# Fitting an antibody to a charged and nonpolar face of HxlR

How can one binder satisfy a surface that mixes acids, bases, exposed backbone and small nonpolar side chains? Covering the nonpolar parts is generally favorable, but every polar group taken out of water needs a new partner. That was the problem posed by this site on HxlR, an HTH-type transcriptional activator from Bacillota.

Target sequence: MGQRKESDNIRCPLEYGLKIFGSRWNARIICVLSAKEVLRYSELRKQIGNITDAVLAASLKSLIESEIVVRKSYDEVPPRVEYSLSEKGASVVPIIQSICKWSGIFYKL

Starting antibody Fv: VH: DVQLQESGPSLVKPSQTLSLTCSVTGDPVRVNAWSWIRKFPGNRLEYMGFVSERGRPYYNPSLKSRISITRDTSKNQYYLDLNSVTTEDTATYYCANGRGTYWGQGTLVTVSA VL: DIVLTQSPATLSVTPGNSVSLSCRASQSIGLYLHWYQQKSHESPRLLIKYAEIRASGIPSRFSGSGSGTDFTLSINSVETEDFGMYFCQQKNYSTSTFGGGTKLEIK

Co-folded model of the target and the binder:
Amino acid sequence: MGQRKESDNIRCPLEYGLKIFGSRWNARIICVLSAKEVLRYSELRKQIGNITDAVLAASLKSLIESEIVVRKSYDEVPPRVEYSLSEKGASVVPIIQSICKWSGIFYKL
Amino acid sequence: DVQLQESGPSLVKPSQTLSLTCSVTGDPVRVNAWSWIRKFPGNRLEYMGFVSERGRPYYNPSLKSRISITRDTSKNQYYLDLNSVTTEDTATYYCANGRGTYWGQGTLVTVSA
Amino acid sequence: DIVLTQSPATLSVTPGNSVSLSCRASQSIGLYLHWYQQKSHESPRLLIKYAEIRASGIPSRFSGSGSGTDFTLSINSVETEDFGMYFCQQKNYSTSTFGGGTKLEIK
Repeated sequence: MGQRKESDNIRCPLEYGLKIFGSRWNARIICVLSAKEVLRYSELRKQIGNITDAVLAASLKSLIESEIVVRKSYDEVPPRVEYSLSEKGASVVPIIQSICKWSGIFYKL
Repeated sequence: DVQLQESGPSLVKPSQTLSLTCSVTGDPVRVNAWSWIRKFPGNRLEYMGFVSERGRPYYNPSLKSRISITRDTSKNQYYLDLNSVTTEDTATYYCANGRGTYWGQGTLVTVSA
Repeated sequence: DIVLTQSPATLSVTPGNSVSLSCRASQSIGLYLHWYQQKSHESPRLLIKYAEIRASGIPSRFSGSGSGTDFTLSINSVETEDFGMYFCQQKNYSTSTFGGGTKLEIK
């Protein structure tokens, strides 16, 4: 049984966007898939770095449920599985670019 | 390897429906977005619309209710229907994935009496 | 209805020189601007997505810049295979328009 009522919903458009970006890992996954276009799980993990399998799997599940990421399974033996952005997911990229540009004014490594 | 190929008539009479098929190999139609674009004489491109990963269509408002984009996931194909064509619909028609990274070769359709 | 105006209509260049192609939007489109190349008898080829990101396999001599209404495609040290048509496209999720194109030709 879920921890929320069926009517628990997003009250405004900002809250929907924060659901997508509420984890820094979601934004990282979107950026990597935008740049590399199609990746297998191990390639995606390598490109992100410093992420556990548990966190990556959970973030991918969430992004697939939100229709941001598409999981493609090919009929092969063994099966080849790839991840890419949907059209909805791709449309988020400029928003993330803007966050990076704004943050770059203030944050320095 | 992903390949897209347009097929359909090369000549359509005014007032008829232009119907095109895009056959996709190397990628499942059911899990991707797919678009139609046309190129008029004089090198003008027009985005006609797309069908989403969930099968929902989105259309160029200038084509209003004349356009229909549908898919058949069992045949791995998607389709363009353009109703009530005129000579102004003469163009090369392209199918492409939503990202614009794979395109068909294009098919010239002439609308002429 | 967003109009994209590309200039110049034709650009003549000697191979080895650099060029810049302009795309201007009738209203702000943020970073939702893409660039395509189309050579004679070929399908369009995606060069730049979201104003500044090169598509996979695109040589580094191609770059994009701009935001809002003013966008530029730059080709550093033009090569003979670069001649052809160049189109900008604005595309968010549901709507899209193309510019009228710039023809890049040998001088």

The structures here were computed, so every effect on binding is a prediction rather than a measurement. H: and L: mark the antibody's heavy and light chains, each numbered sequentially, and residues without a prefix belong to the target.

At the start, the first heavy-chain loop lay against Val70 and Lys72 on a target strand, both chains converged on Glu87, and light-chain tyrosines met the helix around Pro94. A script chose the edits, and each trial was compared with the reference, the best design so far.

## Trial 1: H:p.Asp27Pro + L:p.Tyr32Trp

This pair was predicted to be harmful. Proline removed the salt bridge from H:Asp27 to Lys72. Tryptophan kept the contact with Pro94 and reached Ile95, but gave up the tyrosine's hydrogen bond to the Ser91 backbone. Either edit could have been responsible.

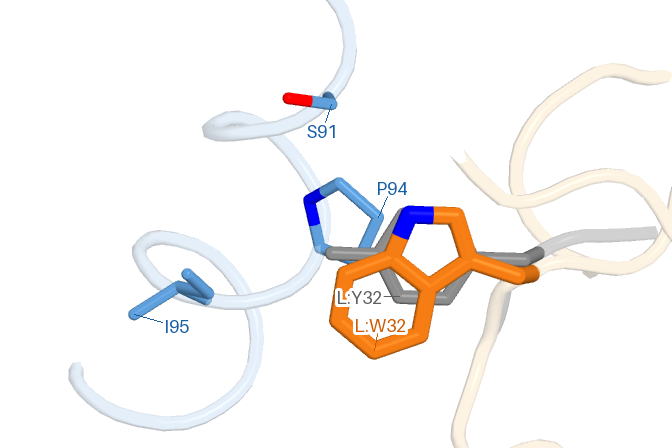
L:p.Tyr32Trp is shown beside Ser91, Pro94 and Ile95, with the old side chain gray, the new one orange and target residues blue. Each close-up shows one of several predicted models, with close polar atoms joined by dashes; the text counts only contacts that most of the models share.

## Trial 2: L:p.Lys49Gln + L:p.Ser56Ala

These edits were predicted to be harmless, with no clear gain, so the reference stayed. The framework residue L:Lys49 had bonded to the Ser34 backbone and paired with Glu37, and glutamine did neither. L:Ala56 lost a backbone hydrogen bond to Glu37. This polar edge therefore seemed dispensable, although new packing between L:Ile53 and Gln97 may have compensated.

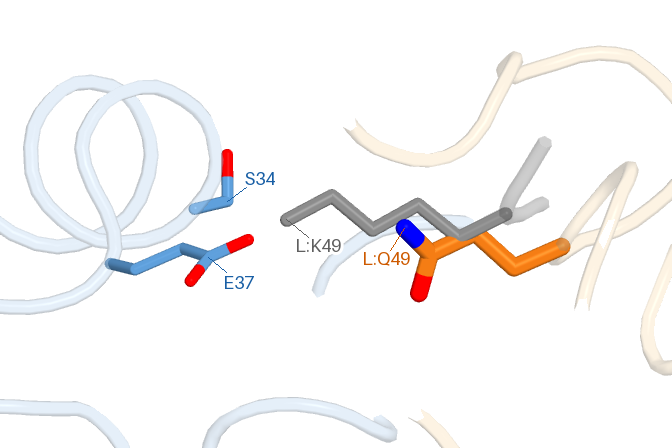
L:p.Lys49Gln is shown with target Ser34 and Glu37.

## Trial 3: H:p.Asp27Tyr + L:p.Tyr32Leu + L:p.Tyr50Ser

The combination was predicted to be very harmful. It removed the charge facing Lys72 and both rings against Pro94, including that of L:Tyr50, which had also covered Ala90 and Val93. The antibody could not be placed reliably, so its new contacts were unknown.

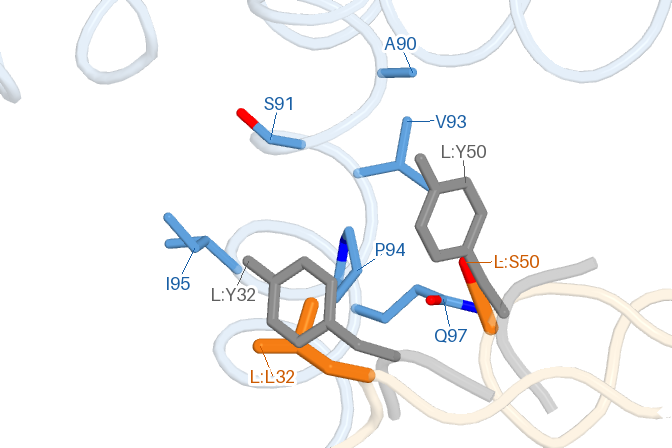
L:p.Tyr50Ser + L:p.Tyr32Leu is shown with target Ala90, Ser91, Val93 and Pro94.

## Trial 4: H:p.Arg99Ile + L:p.Lys49His + L:p.Tyr50Glu

Here too the predicted effect was very harmful, and no trustworthy complex emerged. In the reference, H:Arg99, L:Lys49 and L:Tyr50 had hydrogen bonded to the backbone at Leu85, Ser34 and Ala90, respectively. An isoleucine side chain cannot donate such a bond, and glutamate plausibly suited the nonpolar Val93 and Pro94 poorly.

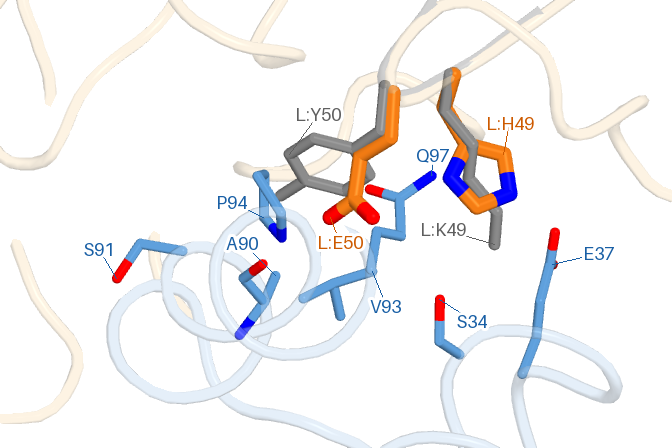
L:p.Tyr50Glu + L:p.Lys49His is overlaid on the earlier design's pose, near target Ser34, Glu37, Ala90 and Pro94.

## Trial 5: H:p.Val31Leu + L:p.Ile53Leu + L:p.Ser56Lys

These edits were predicted to be helpful and were carried forward. H:Leu31 kept valine's contacts with Val70 and Lys72, while L:Leu53 settled against Gln97, which isoleucine had only grazed. L:Lys56 rested on Glu37 in place of a backbone hydrogen bond, and L:Lys49 lost its salt bridge there. Better packing may have explained the gain, but no edit was tested alone.

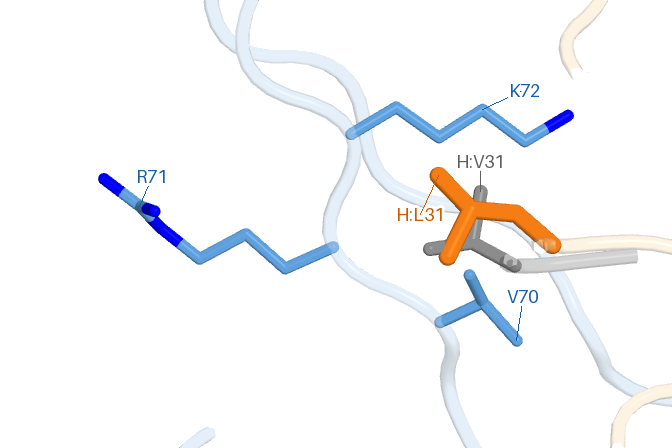
H:p.Val31Leu is shown beside target Val70, Arg71 and Lys72.

## Trial 6: H:p.Arg99Tyr + L:p.Tyr50Gly

Against the new reference, this pair was predicted to be severely harmful. H:Arg99 had bonded to the backbone of Leu85 and Ser86, and L:Tyr50 had covered Val93 and Pro94. The variant had no dependable placement, but glycine presumably left that patch bare, and tyrosine may have lacked arginine's bonding geometry.

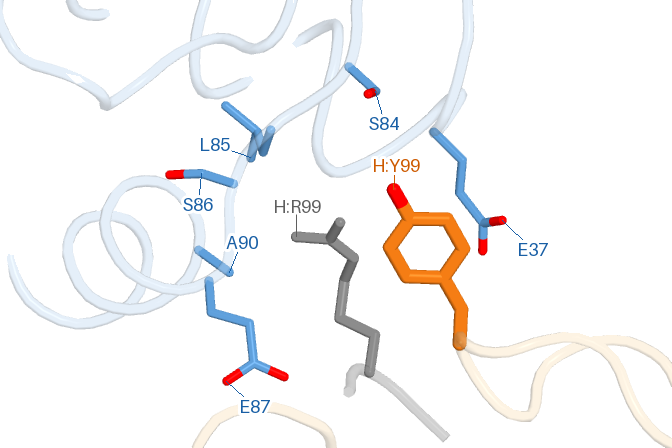
H:p.Arg99Tyr is shown with target Leu85, Ser86, Glu87 and Ala90.

## Trial 7: H:p.Leu31Ile + H:p.Glu53Gln + H:p.Gly98Leu

A very harmful effect was predicted, and the binding geometry became uncertain. H:Leu31 had touched Val70 and Lys72, H:Glu53 had bonded to the Glu87 backbone, and H:Gly98 had just brushed Glu87. Leucine might have crowded the glycine's space, though the two milder substitutions could not be cleared.

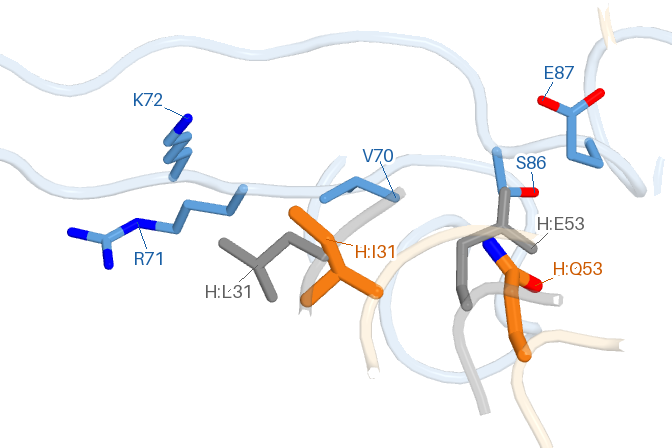
H:p.Glu53Gln + H:p.Leu31Ile is shown with target Val70, Lys72, Ser86 and Glu87.

## Trial 8: L:p.Tyr32Phe + L:p.Lys49Ile + L:p.Tyr93Met

Together these were predicted to be strongly harmful. L:Phe32 still lay against Ser91 and Pro94, and L:Met93 against Glu87 and Lys88, but the hydrogen bonds to the Ser91 and Ser34 backbone disappeared. Farther away, H:Asp27 lost its salt bridge to Lys72. The cost may have come from these accumulated polar losses.

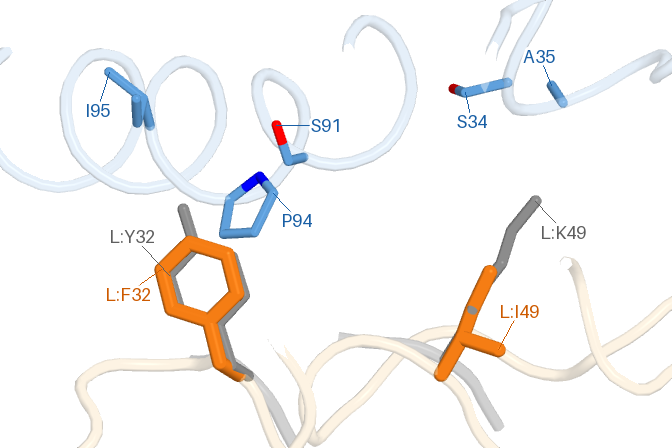
L:p.Tyr32Phe + L:p.Lys49Ile is shown with target Ser34, Ser91 and Pro94.

## Trial 9: H:p.Ala33Gly + L:p.Tyr32Asp + L:p.Leu53Tyr

This set was also predicted to be very harmful. Glycine gave up H:Ala33's packing against Glu87, while L:Asp32 lost Ser91 and put a charge against nonpolar Pro94, probably at a cost in hydration. L:Tyr53 still touched Gln97, but neighboring L:Glu52 no longer hydrogen bonded to it.

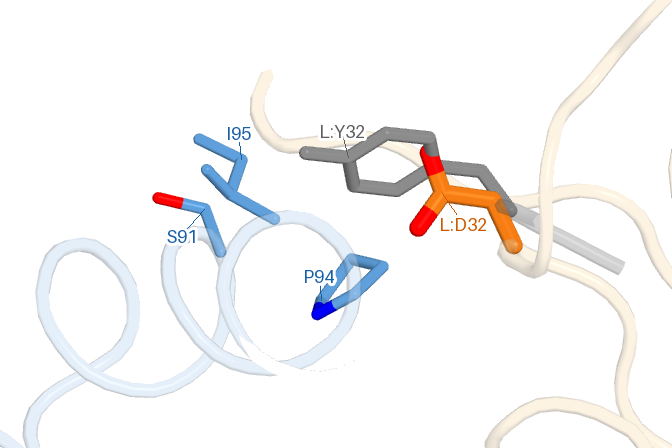
L:p.Tyr32Asp is shown beside target Ser91, Pro94 and Ile95.

## Trial 10: H:p.Gly98Asn + L:p.Tyr32Phe + L:p.Glu52Gly

The predicted outcome was severely harmful, with no reliable complex to inspect. The edits added a side chain near Glu87, removed the hydroxyl facing Ser91, and deleted the carboxylate with which L:Glu52 had engaged Gln97 and Lys101. Their separate costs remained unknown.

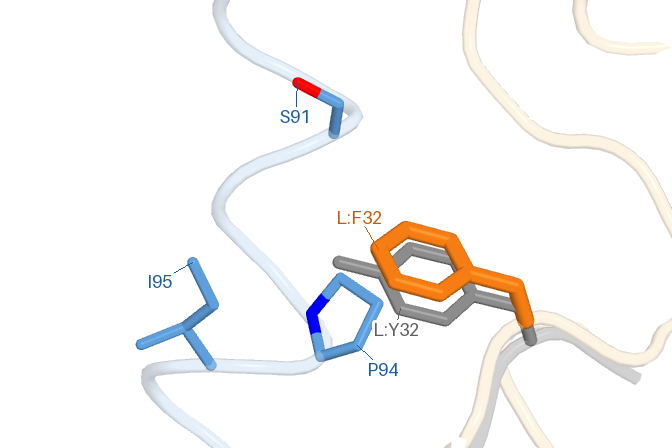
L:p.Tyr32Phe is shown beside target Ser91, Pro94 and Ile95.

## Trial 11: H:p.Leu31Val + H:p.Glu53Asp + H:p.Arg99Gly

Shortening these side chains was predicted to be very harmful, and left the antibody's position unresolved. H:Val31 had been accommodated at the start, so suspicion fell on the others. Aspartate might not have reached the Glu87 backbone, and glycine had no side chain to offer Leu85 and Ser86.

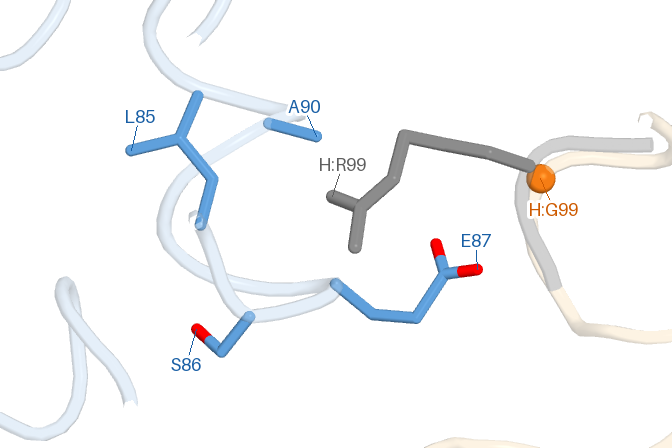
H:p.Arg99Gly is shown with target Leu85, Ser86, Glu87 and Ala90.

## Trial 12: H:p.Pro28Ile + H:p.Asn32Ser + L:p.Tyr50Trp

This combination was predicted to be helpful and became the reference. H:Ile28 packed against Tyr74, which proline had scarcely reached, and H:Ser32 preserved the hydrogen bond to Lys72. L:Trp50 lost tyrosine's bond to the Ala90 backbone but covered Ser34 and Ala90 as well as Val93 and Pro94. Broader packing at both sites plausibly outweighed that loss.

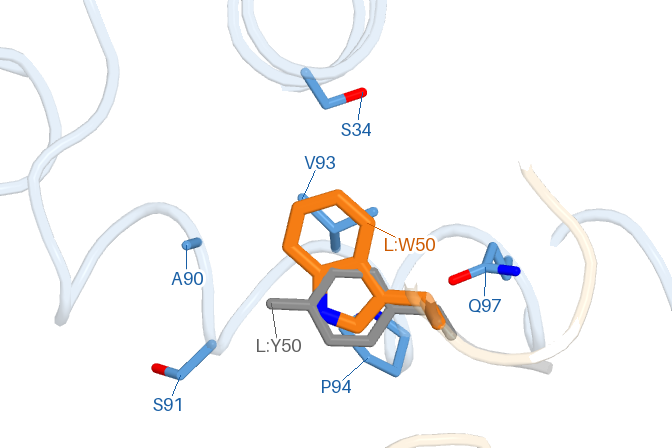
L:p.Tyr50Trp is shown with target Ser34, Ala90, Val93 and Pro94.

## Trial 13: H:p.Arg99Lys + L:p.Tyr32Leu

The pair was predicted to be harmless but no better, and was not kept. H:Lys99 retained the backbone hydrogen bonds involving Leu85 and Glu87, while losing the Ser86 bond and the Glu87 salt bridge. L:Leu32 kept Pro94 but released Ser91. Apparently the Ser91 hydrogen bond was not essential, at least in this background.

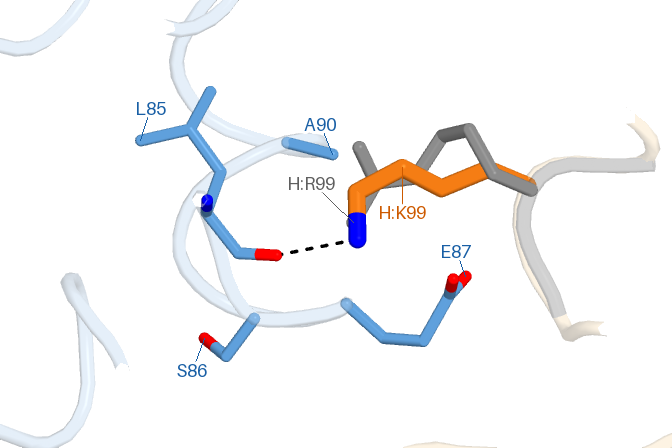
H:p.Arg99Lys is shown with target Leu85, Ser86, Glu87 and Ala90.

## Trial 14: H:p.Gly26Tyr + L:p.Tyr32Met + L:p.Ala55Ile

These edits were predicted to be strongly harmful. H:Tyr26 and L:Ile55 replaced small residues at the rim without finding stable contacts, and L:Met32 kept only Pro94, as leucine had. The first heavy-chain loop lost its polar bonds to Lys72 and its packing against Tyr74, suggesting that the bulky H:Tyr26 disturbed it.

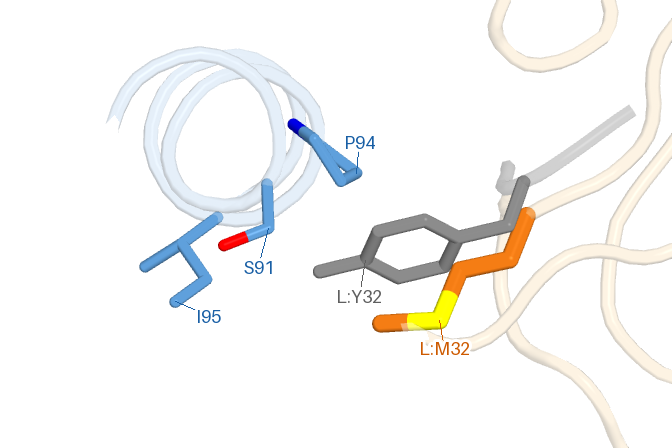
L:p.Tyr32Met is shown beside target Ser91, Pro94 and Ile95.

## Trial 15: H:p.Ser32Arg + H:p.Gly98Asp

Adding these charges was predicted to be very harmful. H:Arg32 bonded to Ser84 instead of Lys72. H:Asp98 pressed a negative charge against Glu87, and adjacent H:Arg99 lost its backbone hydrogen bond to that glutamate. Repulsion was a likely contributor.

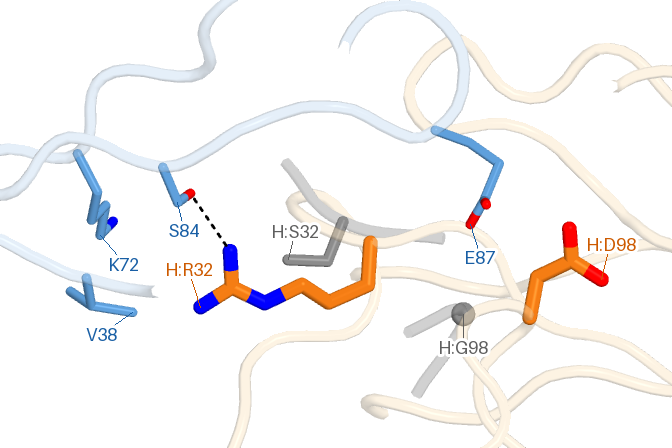
H:p.Ser32Arg + H:p.Gly98Asp is shown with target Lys72, Ser84 and Glu87.

## Trial 16: H:p.Gly26Ser + H:p.Arg54Ala + L:p.Lys56Tyr

A severely harmful effect was predicted. None of the new residues held a lasting contact, so H:Arg54's salt bridge to Glu67 and L:Lys56's hold on Glu37 vanished. H:Asp27 and H:Ser32 also lost their bonds to Lys72, as they had when H:Gly26 was previously replaced.

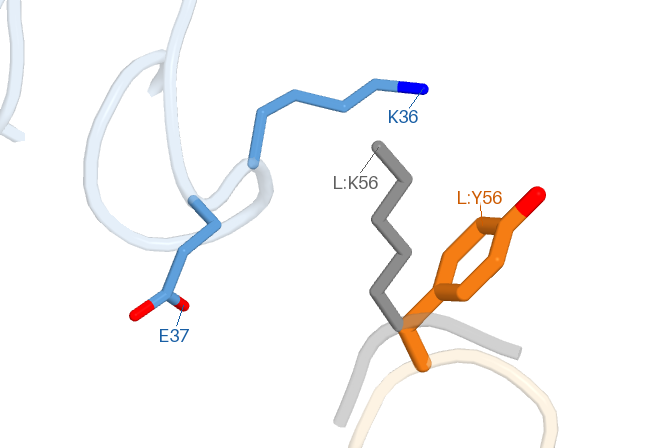
L:p.Lys56Tyr is shown beside target Lys36 and Glu37.

## Trial 17: H:p.Ala33Lys + L:p.Trp50Val

This pair was predicted to be very harmful and gave no credible arrangement. Lysine near Glu87 might have seemed attractive, but alanine already touched that residue, perhaps leaving little room. Valine was probably too small to replace tryptophan across Ala90, Val93 and Pro94.

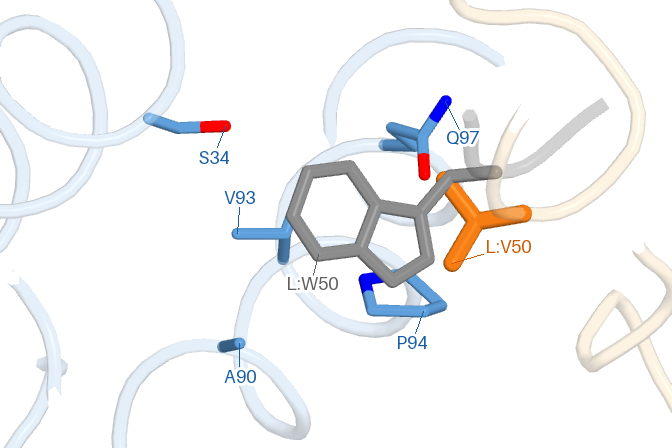
L:p.Trp50Val is shown with target Ser34, Ala90, Val93 and Pro94.

## Trial 18: H:p.Ser32Thr + H:p.Arg99His

Predicted to be helpful, these edits were kept. H:Thr32 maintained the hydrogen bond to Lys72, which H:Ile28 now also touched. H:His99 preserved the backbone bonds involving Leu85 and Glu87, lost the one to Ser86, and exchanged arginine's Glu87 salt bridge for a hydrogen bond and packing. A closer fit may have mattered more than charge, though the credit could not be divided.

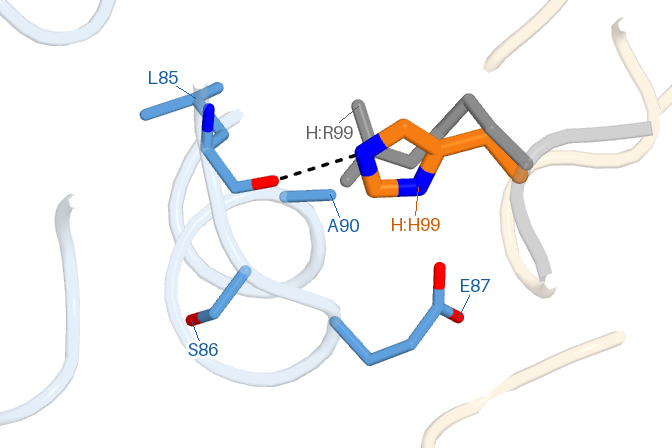
H:p.Arg99His is shown with target Leu85, Ser86, Glu87 and Ala90.

## The resulting design and what the target favored

The design from trial 18 was the best overall, predicted to be far better than the start. It carried H:p.Pro28Ile + H:p.Val31Leu + H:p.Asn32Thr + H:p.Arg99His + L:p.Tyr50Trp + L:p.Ile53Leu + L:p.Ser56Lys.

Final sequences: VH: DVQLQESGPSLVKPSQTLSLTCSVTGDIVRLTAWSWIRKFPGNRLEYMGFVSERGRPYYNPSLKSRISITRDTSKNQYYLDLNSVTTEDTATYYCANGHGTYWGQGTLVTVSA VL: DIVLTQSPATLSVTPGNSVSLSCRASQSIGLYLHWYQQKSHESPRLLIKWAELRAKGIPSRFSGSGSGTDFTLSINSVETEDFGMYFCQQKNYSTSTFGGGTKLEIK

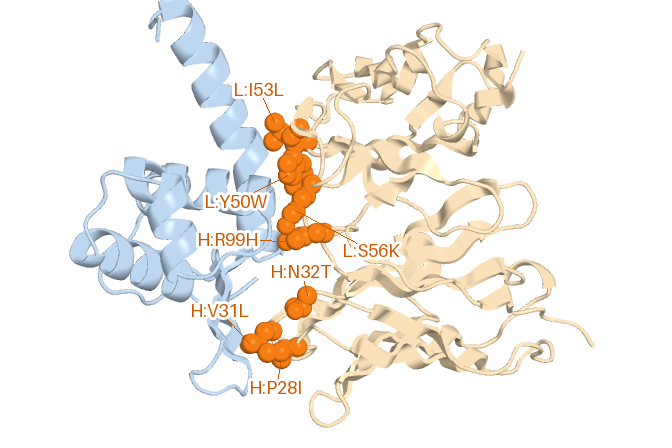
The whole final complex is shown with the target pale blue, the binder pale orange and side chains that differ from the start as orange spheres.

Because edits always came in groups, preferences at single positions remained inferences. On the helix, the predictions favored a large aromatic, L:Trp50, over Ala90, Val93 and Pro94. Beside it, L:Tyr32 covered Pro94, with leucine tolerated once, while L:Leu53 met Gln97 and acidic L:Glu52 paired with Lys101.

Around Glu87, they favored a donor able to reach the Leu85 backbone, as H:His99, arginine and lysine all did, together with small residues at H:Ala33 and H:Gly98. H:Glu53 bonded to the Glu87 backbone, while L:Lys91 and H:Arg54 supplied countercharges for Glu87 and Glu67.

On the strand, they favored surrounding Lys72 with acidic H:Asp27, small polar H:Thr32 and aliphatic H:Ile28 and H:Leu31. They disfavored combinations that removed the ring at L:50, replaced H:Gly26 or H:Gly98, broke the Lys72 salt bridge, or set an acid against Pro94.